Antibody Fv variants against an Acinetobacter Cro/CI family transcriptional regulator

The target is a Cro/CI family transcriptional regulator from Acinetobacter: MSTSQIDEVVSYFGSQRKTATALDITQPTVNHMVSTGQVSVKSALIIQKRTNGKFKALDLCPELKNYFTELTVA

The starting Fv, with heavy (H:) and light (L:) chains each numbered sequentially, is: VH: QVQLVQSGAEVKKPGASVKVSCKGSGYTFTSHNIHWVRQAPGQRLEWIGEINPKFIVIKYNQKFKGRVTLTVDISASTAYMELSSLRSEDTAVYYCARMNYYGSPRLDIWGQGTLVTVSS VL: DVVMTQSPLSLPVTPGEPASISCRSSQSLLSSSGSNELNWYLQKPGQSPQLLIYGVSNRASGVPDRFSGSGSGTDFTLKISRVEAEDVGVYYCMQSRFYPATFGQGTKVEIK

Predicted complex (target, then binder):
């Protein structure tokens, strides 16, 4: 059904343009995330912060879990 | 102590507007969204909308289509709900509540409620 | 809108006996991350609602362990192992996964 949470983030803010404004990023950056389903670490953290935790960075960018696993093992 | 304190009861005529305030204390006001919920006499709780006070992201229940406005005054740590074009069925107790998304989402702190009576 | 249906709507209980309240949602509340966005609130007579259980089974601060929640997807249950006089009031389930957030009809628990 849903392949990424970025569509839900866009729906939360209302449009890609409103999402770009709310996150202080460009609309092409929002469109790139939507079209690829990929959210960078930086974008994931910004989304988590600016939604007061409604969307979790670890859900948006699962690669974060791998970095935490590597850091704790080291 | 974390508190939400609301403005006092209001009596209004049909067609008027009402603005209810909700002052937060005991926490960083911008760290949590504020939700508004009402309860008509003998009825279930009904969600009106939410506001993210830091970035002013607002969601409304479409039932109130264009009649409700949510705002905040961050410097006063206060949220406001304004309902216009009042009807008798808008008679209810109006609550503000703080949303906590850290962990599982929940309305963890509620205001005391504001009775709004709309009578002709 | 997601419809939340509670059962029973009225629940007279004898103090010291168990109580069970059912809540059913018209859509699954299970999120993509595996959590269910279902909460329980208690509204005591003349008071604001207060959070009782969140995320199906987590007790809010200060809530006695005689309260427990369970369920997943569309079917959820609140149990009170031994009802006490201070437990009277109206219990509401609430979903917050979908806009608009919606509540059940309420279950009025009272001492008989």
């Amino acid at each position: 059904m849903s392949t990424s949470q970025i569509d839900e983030v866009v729906s939360y803010f209302g449009s890609q343009r409103k999402t770009a404004t709310a996150l202080d990023i460009t609309q092409p950056t929002v469109n790139h995330m939507v079209s690829t389903g990929q959210v960078s670490v930086k974008s994931a953290l910004i989304i988590q912060k600016r939604t007061n935790g409604k969307f979790k960075a670890l859900d948006l960018c699962p690669e974060l879990k791998n970095y935490f696993t590597e850091l704790t093992v080291a | 102590q974390v508190q939400l304190v609301q403005s006092g009861a209001e009596v209004k005529k049909p067609g008027a507007s009402v603005k209810v305030s909700c002052k937060g204390s005991g926490y960083t006001f911008t760290s949590h969204n504020i939700h508004w919920v009402r309860q008509a006499p003998g009825q279930r709780l009904e969600w009106i909308g939410e506001i993210n006070p830091k970035f002013i992201v607002i969601k409304y229940n479409q039932k109130f289509k264009g009649r409700v406005t949510l705002t905040v005054d961050i410097s006063a740590s206060t949220a406001y709900m304004e309902l216009s074009s009042l009807r008798s069925e808008d008679t209810a107790v109006y609550y503000c509540a703080r949303m906590n998304y850290y962990g599982s989402p929940r309305l963890d702190i509620w205001g005391q409620g504001t009775l709004v009576t709309v009578s002709s | 809108d997601v419809v939340m249906t509670q059962s029973p709507l009225s629940l007279p209980v004898t103090p010291g006996e168990p109580a069970s309240i059912s809540c059913r949602s018209s859509q699954s509340l299970l999120s993509s991350s595996g959590s269910n966005e279902l909460n329980w609130y208690l509204q005591k007579p003349g008071q604001s609602p207060q959070l009782l259980i969140y995320g199906v089974s987590n007790r809010a601060s200060g809530v006695p362990d005689r309260f427990s929640g369970s369920g997943s997807g569309t079917d959820f249950t609140l149990k009170i192992s031994r009802v006490e006089a201070e437990d009277v009031g109206v219990y509401y389930c609430m979903q917050s996964r979908f806009y608009p957030a919606t509540f059940g009809q309420g279950t009025k628990v009272e001492i008989k």

All structures and binding outcomes here are predictions from a modeled interface, not measurements.

Mutant 1. F to W at H:55, Y to L at H:101 and Y to N at H:102: predicted binding deteriorates versus the starting Fv, our first template. There, H:F55 rests against target R50, while H:Y101 lies across target N52, G53 and K54 and hydrogen-bonds through its backbone to K56. H:Y102 has no stable contact. The mutant cannot be placed confidently, so we cannot trace the loss to any one substitution.

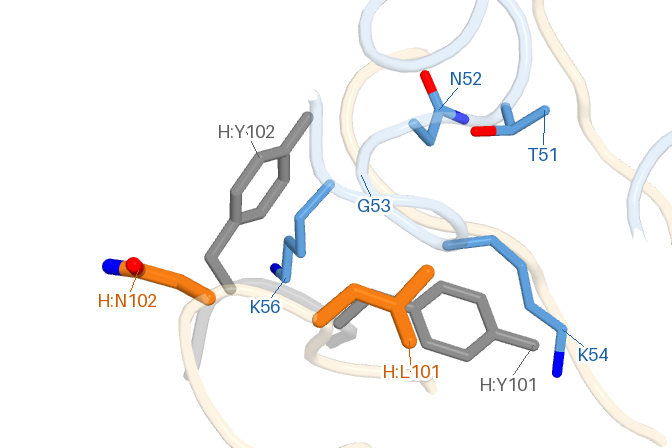
Y to L at H:101 and Y to N at H:102 near target T51 to K54 and K56, with old side chains gray, new ones orange and target residues blue. Throughout, dashed lines are the polar contacts of just the one model drawn; the text counts only contacts that most of the models share.

Mutant 2. S to R at L:33 has essentially no effect on predicted binding. The serine already touches target D59, and arginine adds a salt bridge to it, while H:F55 picks up target A22. The cost of desolvating and ordering a long side chain may cancel the attraction. The serine stays.

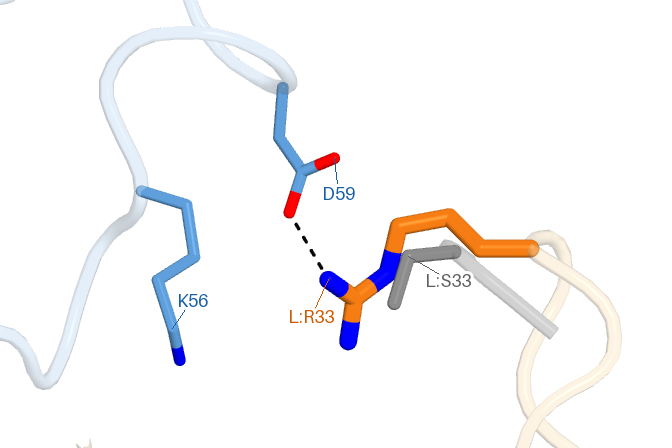
S to R at L:33, with target K56 and D59.

Mutant 3. The variant with Y to E at H:101 roughly keeps its predicted affinity. Glutamate gives up target N52 but retains the packing against G53 and K54 and the backbone hydrogen bond to K56. Main-chain position may therefore matter more here than the aromatic ring. The template is unchanged.

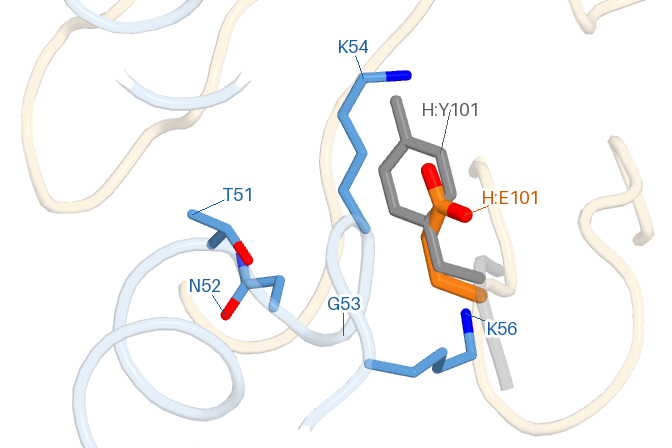
Y to E at H:101, with target N52, G53, K54 and K56.

Mutant 4. F to Y at H:55 is predicted to be neutral for binding. Either ring leans on target R50, and the added hydroxyl finds no hydrogen-bond partner on the target, so there is little to distinguish them. The template keeps phenylalanine.

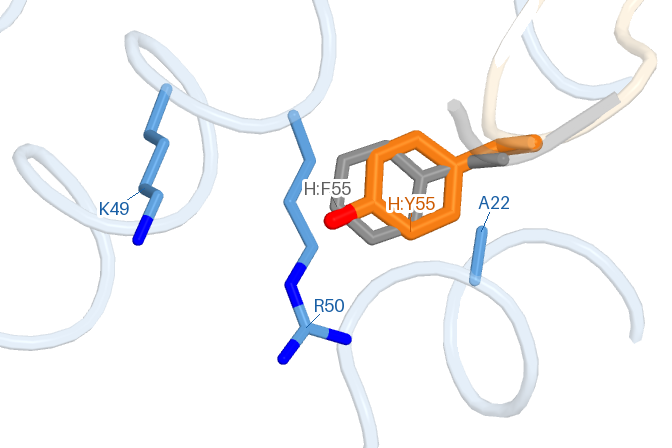
F to Y at H:55, with target A22, K49 and R50.

Mutant 5. After T to F at H:30, Y to L at H:101 and S to I at L:32, the Fv shows a large loss in predicted affinity. In the template, the H:T30 backbone hydrogen-bonds to target N52, and L:S32 to target Q5. The mutant has no reliable bound model and is dropped. It shares leucine at H:101 with mutant 1, which is suggestive, but neither isolates that substitution.

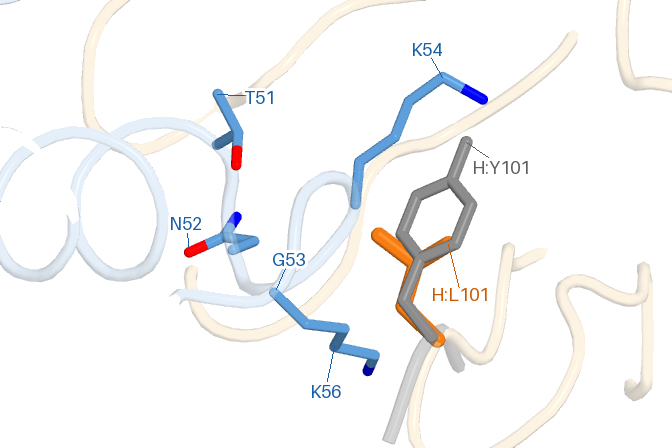
Y to L at H:101, with target N52, G53, K54 and K56.

Mutant 6. S to D at H:31: computed binding improves over the template. Both residues only graze target N52, so direct contacts do not explain the gain. One possibility is longer-range attraction between the carboxylate and the basic target stretch containing K49, R50 and K54. This mutant becomes the template.

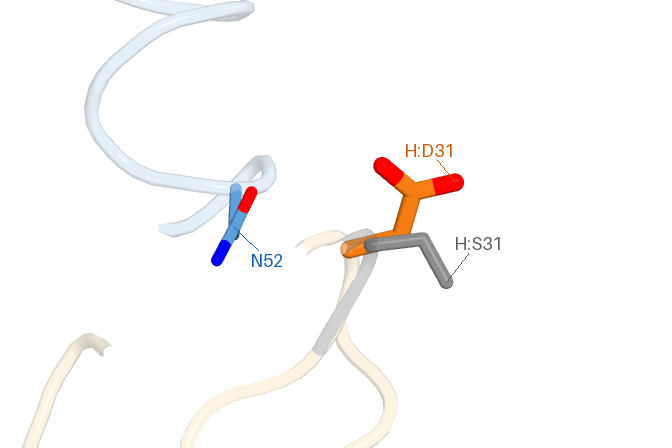
S to D at H:31, with target N52.

Mutant 7. Combining D to G at H:31, Y to R at H:101 and S to D at L:33 is predicted to be strongly unfavorable. No trustworthy complex emerges, but charge offers a plausible reading. The newly acquired aspartate is gone, arginine goes where tyrosine met target K54 and K56, and an acid goes where serine met target D59. We keep the template.

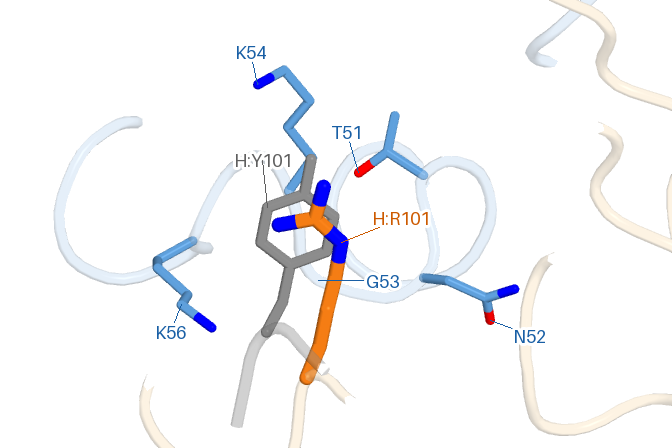
Y to R at H:101, with target N52, G53, K54 and K56.

Mutant 8. The variant with L to V at both L:29 and L:30 and A to Y at L:101 gains predicted affinity. Neither L:29 nor L:30 holds a target contact before or after, whereas the tyrosine hydrogen-bonds to target K54, which alanine did not engage. On the heavy chain, H:N52 gains a hydrogen bond to target N52, and H:K54 to the backbone of target K49. The Fv may sit a little differently, though we cannot apportion the credit. All three substitutions enter the template.

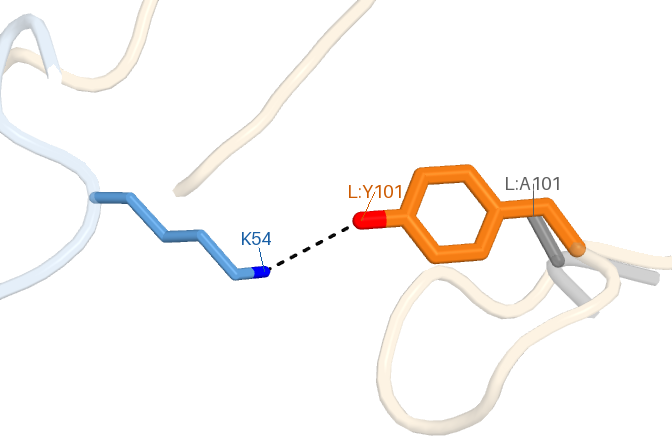
A to Y at L:101, with target K54.

Mutant 9. R to K at L:97 is expected to be detrimental to binding. Arginine forms a salt bridge with target E8, while lysine makes no lasting contact despite having the same charge. The reach and hydrogen-bonding geometry of the guanidinium group probably matter, and arginine stays.

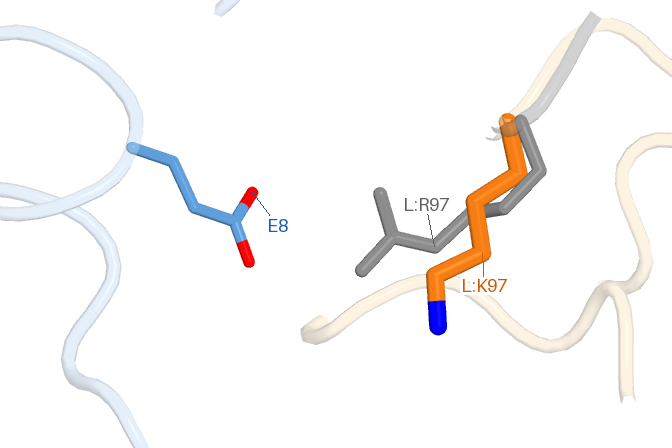
R to K at L:97, with target E8.

Mutant 10. After S to T at L:33, modeled affinity is about level with the template. Threonine keeps the contact with target D59 and also touches Q5. There seems to be room for the extra methyl group but little reward for it, so serine remains.

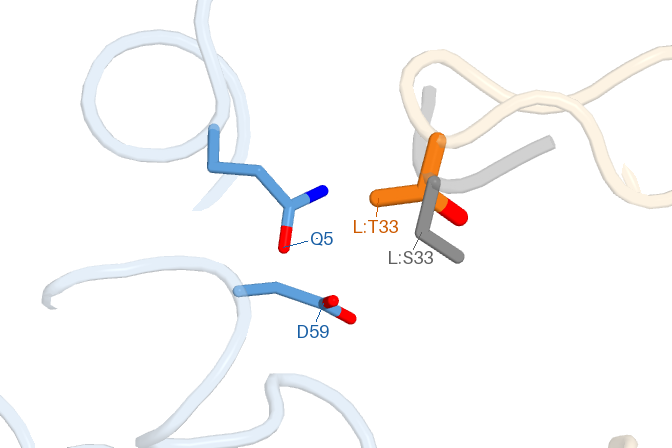
S to T at L:33, with target Q5 and D59.

Mutant 11. Y to D at H:101, S to Y at L:32 and Y to S at L:101: predicted binding deteriorates sharply. Aspartate adds a salt bridge to target K56. L:Y32 packs against target S4, Q5 and E8, which serine only brushed, and hydrogen-bonds to E8 and the T3 backbone. Against that, both H:101 and L:101 let go of target K54, and H:K54 loses its hydrogen bonds to target K49 and N52. The new contacts apparently fail to compensate, and the template stands.

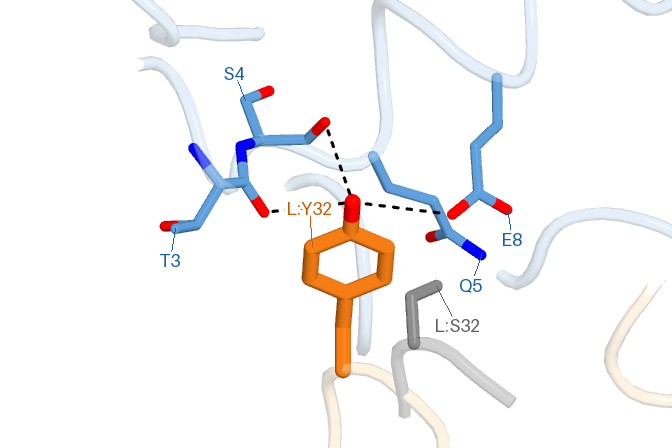
S to Y at L:32, with target T3, S4, Q5 and E8.

Mutant 12. F to V at H:55 is favorable for predicted binding. Both side chains sit against target R50, so a change of partner is not the explanation. A compact, branched hydrophobe may simply fit beside this helix more comfortably than a ring does. Valine joins the template.

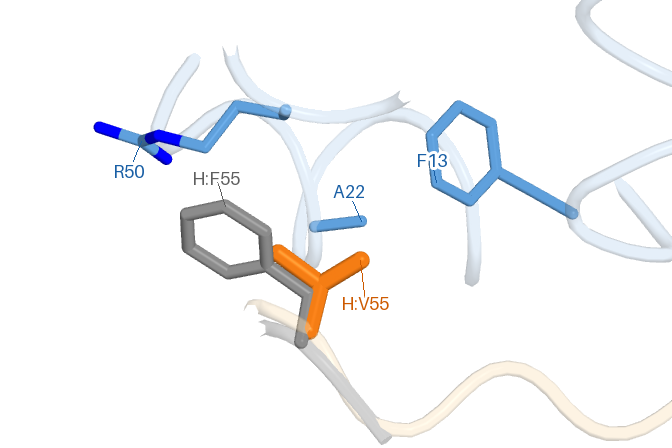
F to V at H:55, with target F13, A22 and R50.

Mutant 13. The variant with Y to P at L:101 keeps about the same computed affinity. The hydrogen bond to target K54 disappears, and proline supplies no steady contact in its place. Either that bond is worth little or proline compensates by stiffening the loop, which cautions against crediting tyrosine alone for mutant 8. The template retains tyrosine.

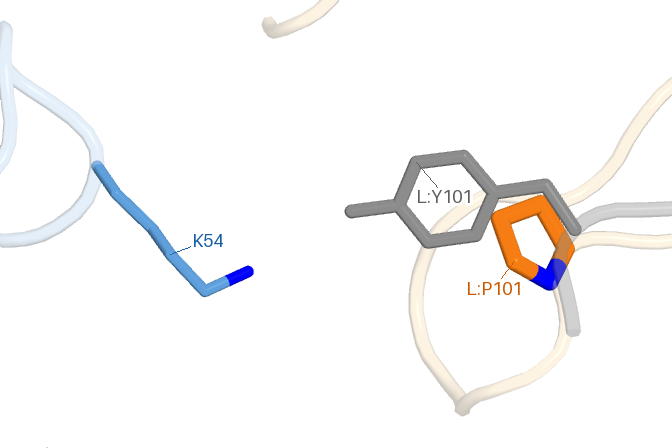
Y to P at L:101, with target K54.

Mutant 14. Y to S at H:102 is expected to be neutral for binding. Neither residue engages the target consistently, suggesting that this ring is dispensable. Neighboring H:G103 gains a backbone hydrogen bond to target K56 without evident benefit, and the substitution is not carried forward.

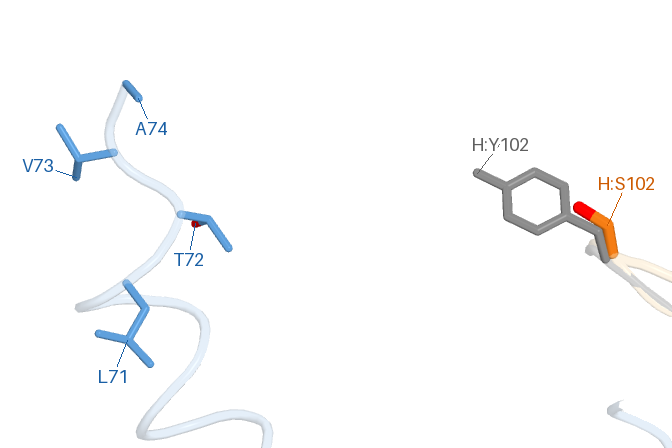
Y to S at H:102, with target L71 to A74.

Mutant 15. After V to Y at H:55, the Fv shows a loss in predicted affinity. Tyrosine still meets target R50, and H:N33 gains a hydrogen bond to target Y12, but H:K54 loses its bonds to target N52 and the K49 backbone. The ring may displace its neighbor. A size penalty would also fit tyrosine matching phenylalanine and valine beating both. Valine stays.

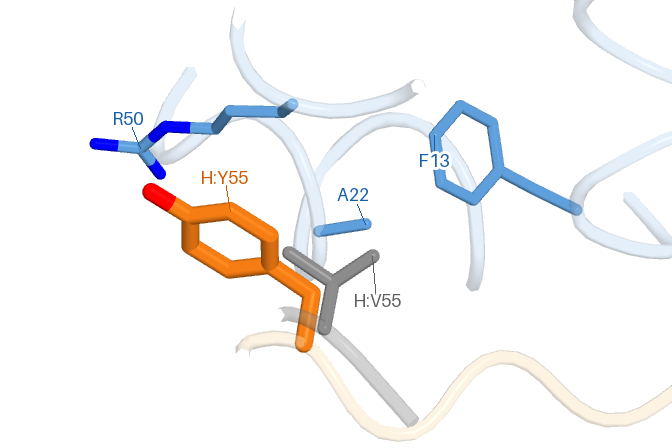
V to Y at H:55, with target F13, A22 and R50.

Mutant 16. D to N at H:31, N to D at H:33 and V to Y at H:55: modeled binding deteriorates versus the template. H:31 still skims target N52, H:33 still hydrogen-bonds to it, and H:55 still touches target R50, so the contacts reveal little. Tyrosine could account for the loss, as in mutant 15, leaving the other substitutions' effects unresolved. None is kept.

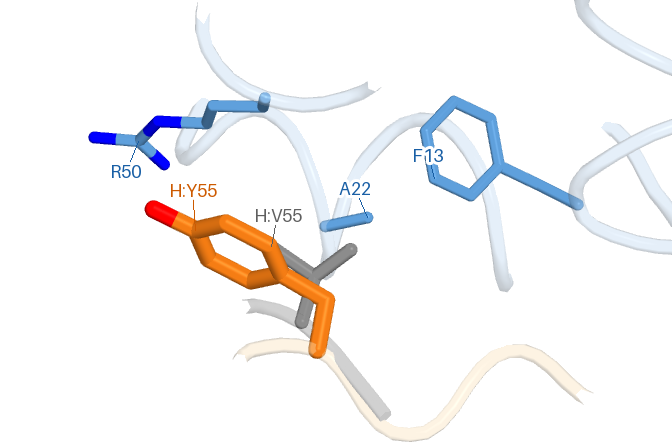
V to Y at H:55, shown beside target F13, A22 and R50.

The best design overall is mutant 12, which has a confidently modeled interface and is predicted to bind far better than the start. It carries S to D at H:31, F to V at H:55, L to V at L:29 and L:30, and A to Y at L:101.

Its sequence is: VH: QVQLVQSGAEVKKPGASVKVSCKGSGYTFTDHNIHWVRQAPGQRLEWIGEINPKVIVIKYNQKFKGRVTLTVDISASTAYMELSSLRSEDTAVYYCARMNYYGSPRLDIWGQGTLVTVSS VL: DVVMTQSPLSLPVTPGEPASISCRSSQSVVSSSGSNELNWYLQKPGQSPQLLIYGVSNRASGVPDRFSGSGSGTDFTLKISRVEAEDVGVYYCMQSRFYPYTFGQGTKVEIK

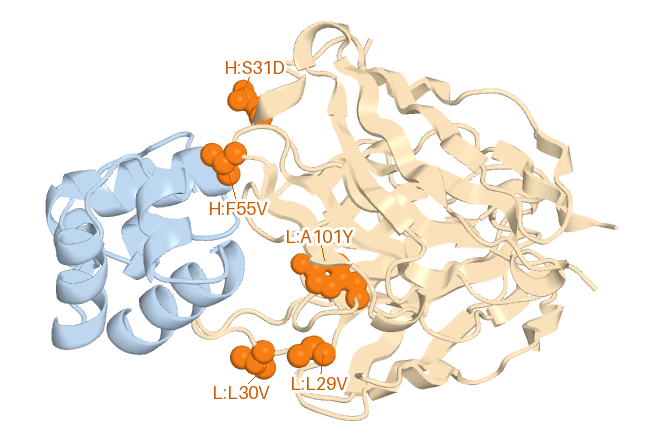
The final complex, with the target pale blue, the Fv pale orange and side chains that differ from the start as orange spheres.

Against this target, the predictions favor a polar network around its K49 to K56 segment, supplied by H:N33, H:N52, H:K54 and the backbones of H:T30 and H:Y101. They prefer aspartate at H:31 and a compact valine at H:55 against target R50. Alongside, H:V57 covers target Y12 and F13, and H:K59 hydrogen-bonds to the backbone of target S11 and Y12. On the light chain, they favor arginine at L:97 for target E8. Small polar residues suffice at L:32 and L:33, facing target Q5 and D59, and either tyrosine or proline serves at L:101.

The predictions argue against aromatic bulk at H:55 and lysine at L:97. H:101 tolerates glutamate, but leucine, arginine and aspartate deserve caution there, having appeared only in losing combinations. An extra salt bridge or hydrogen bond is not by itself a reason to expect tighter binding.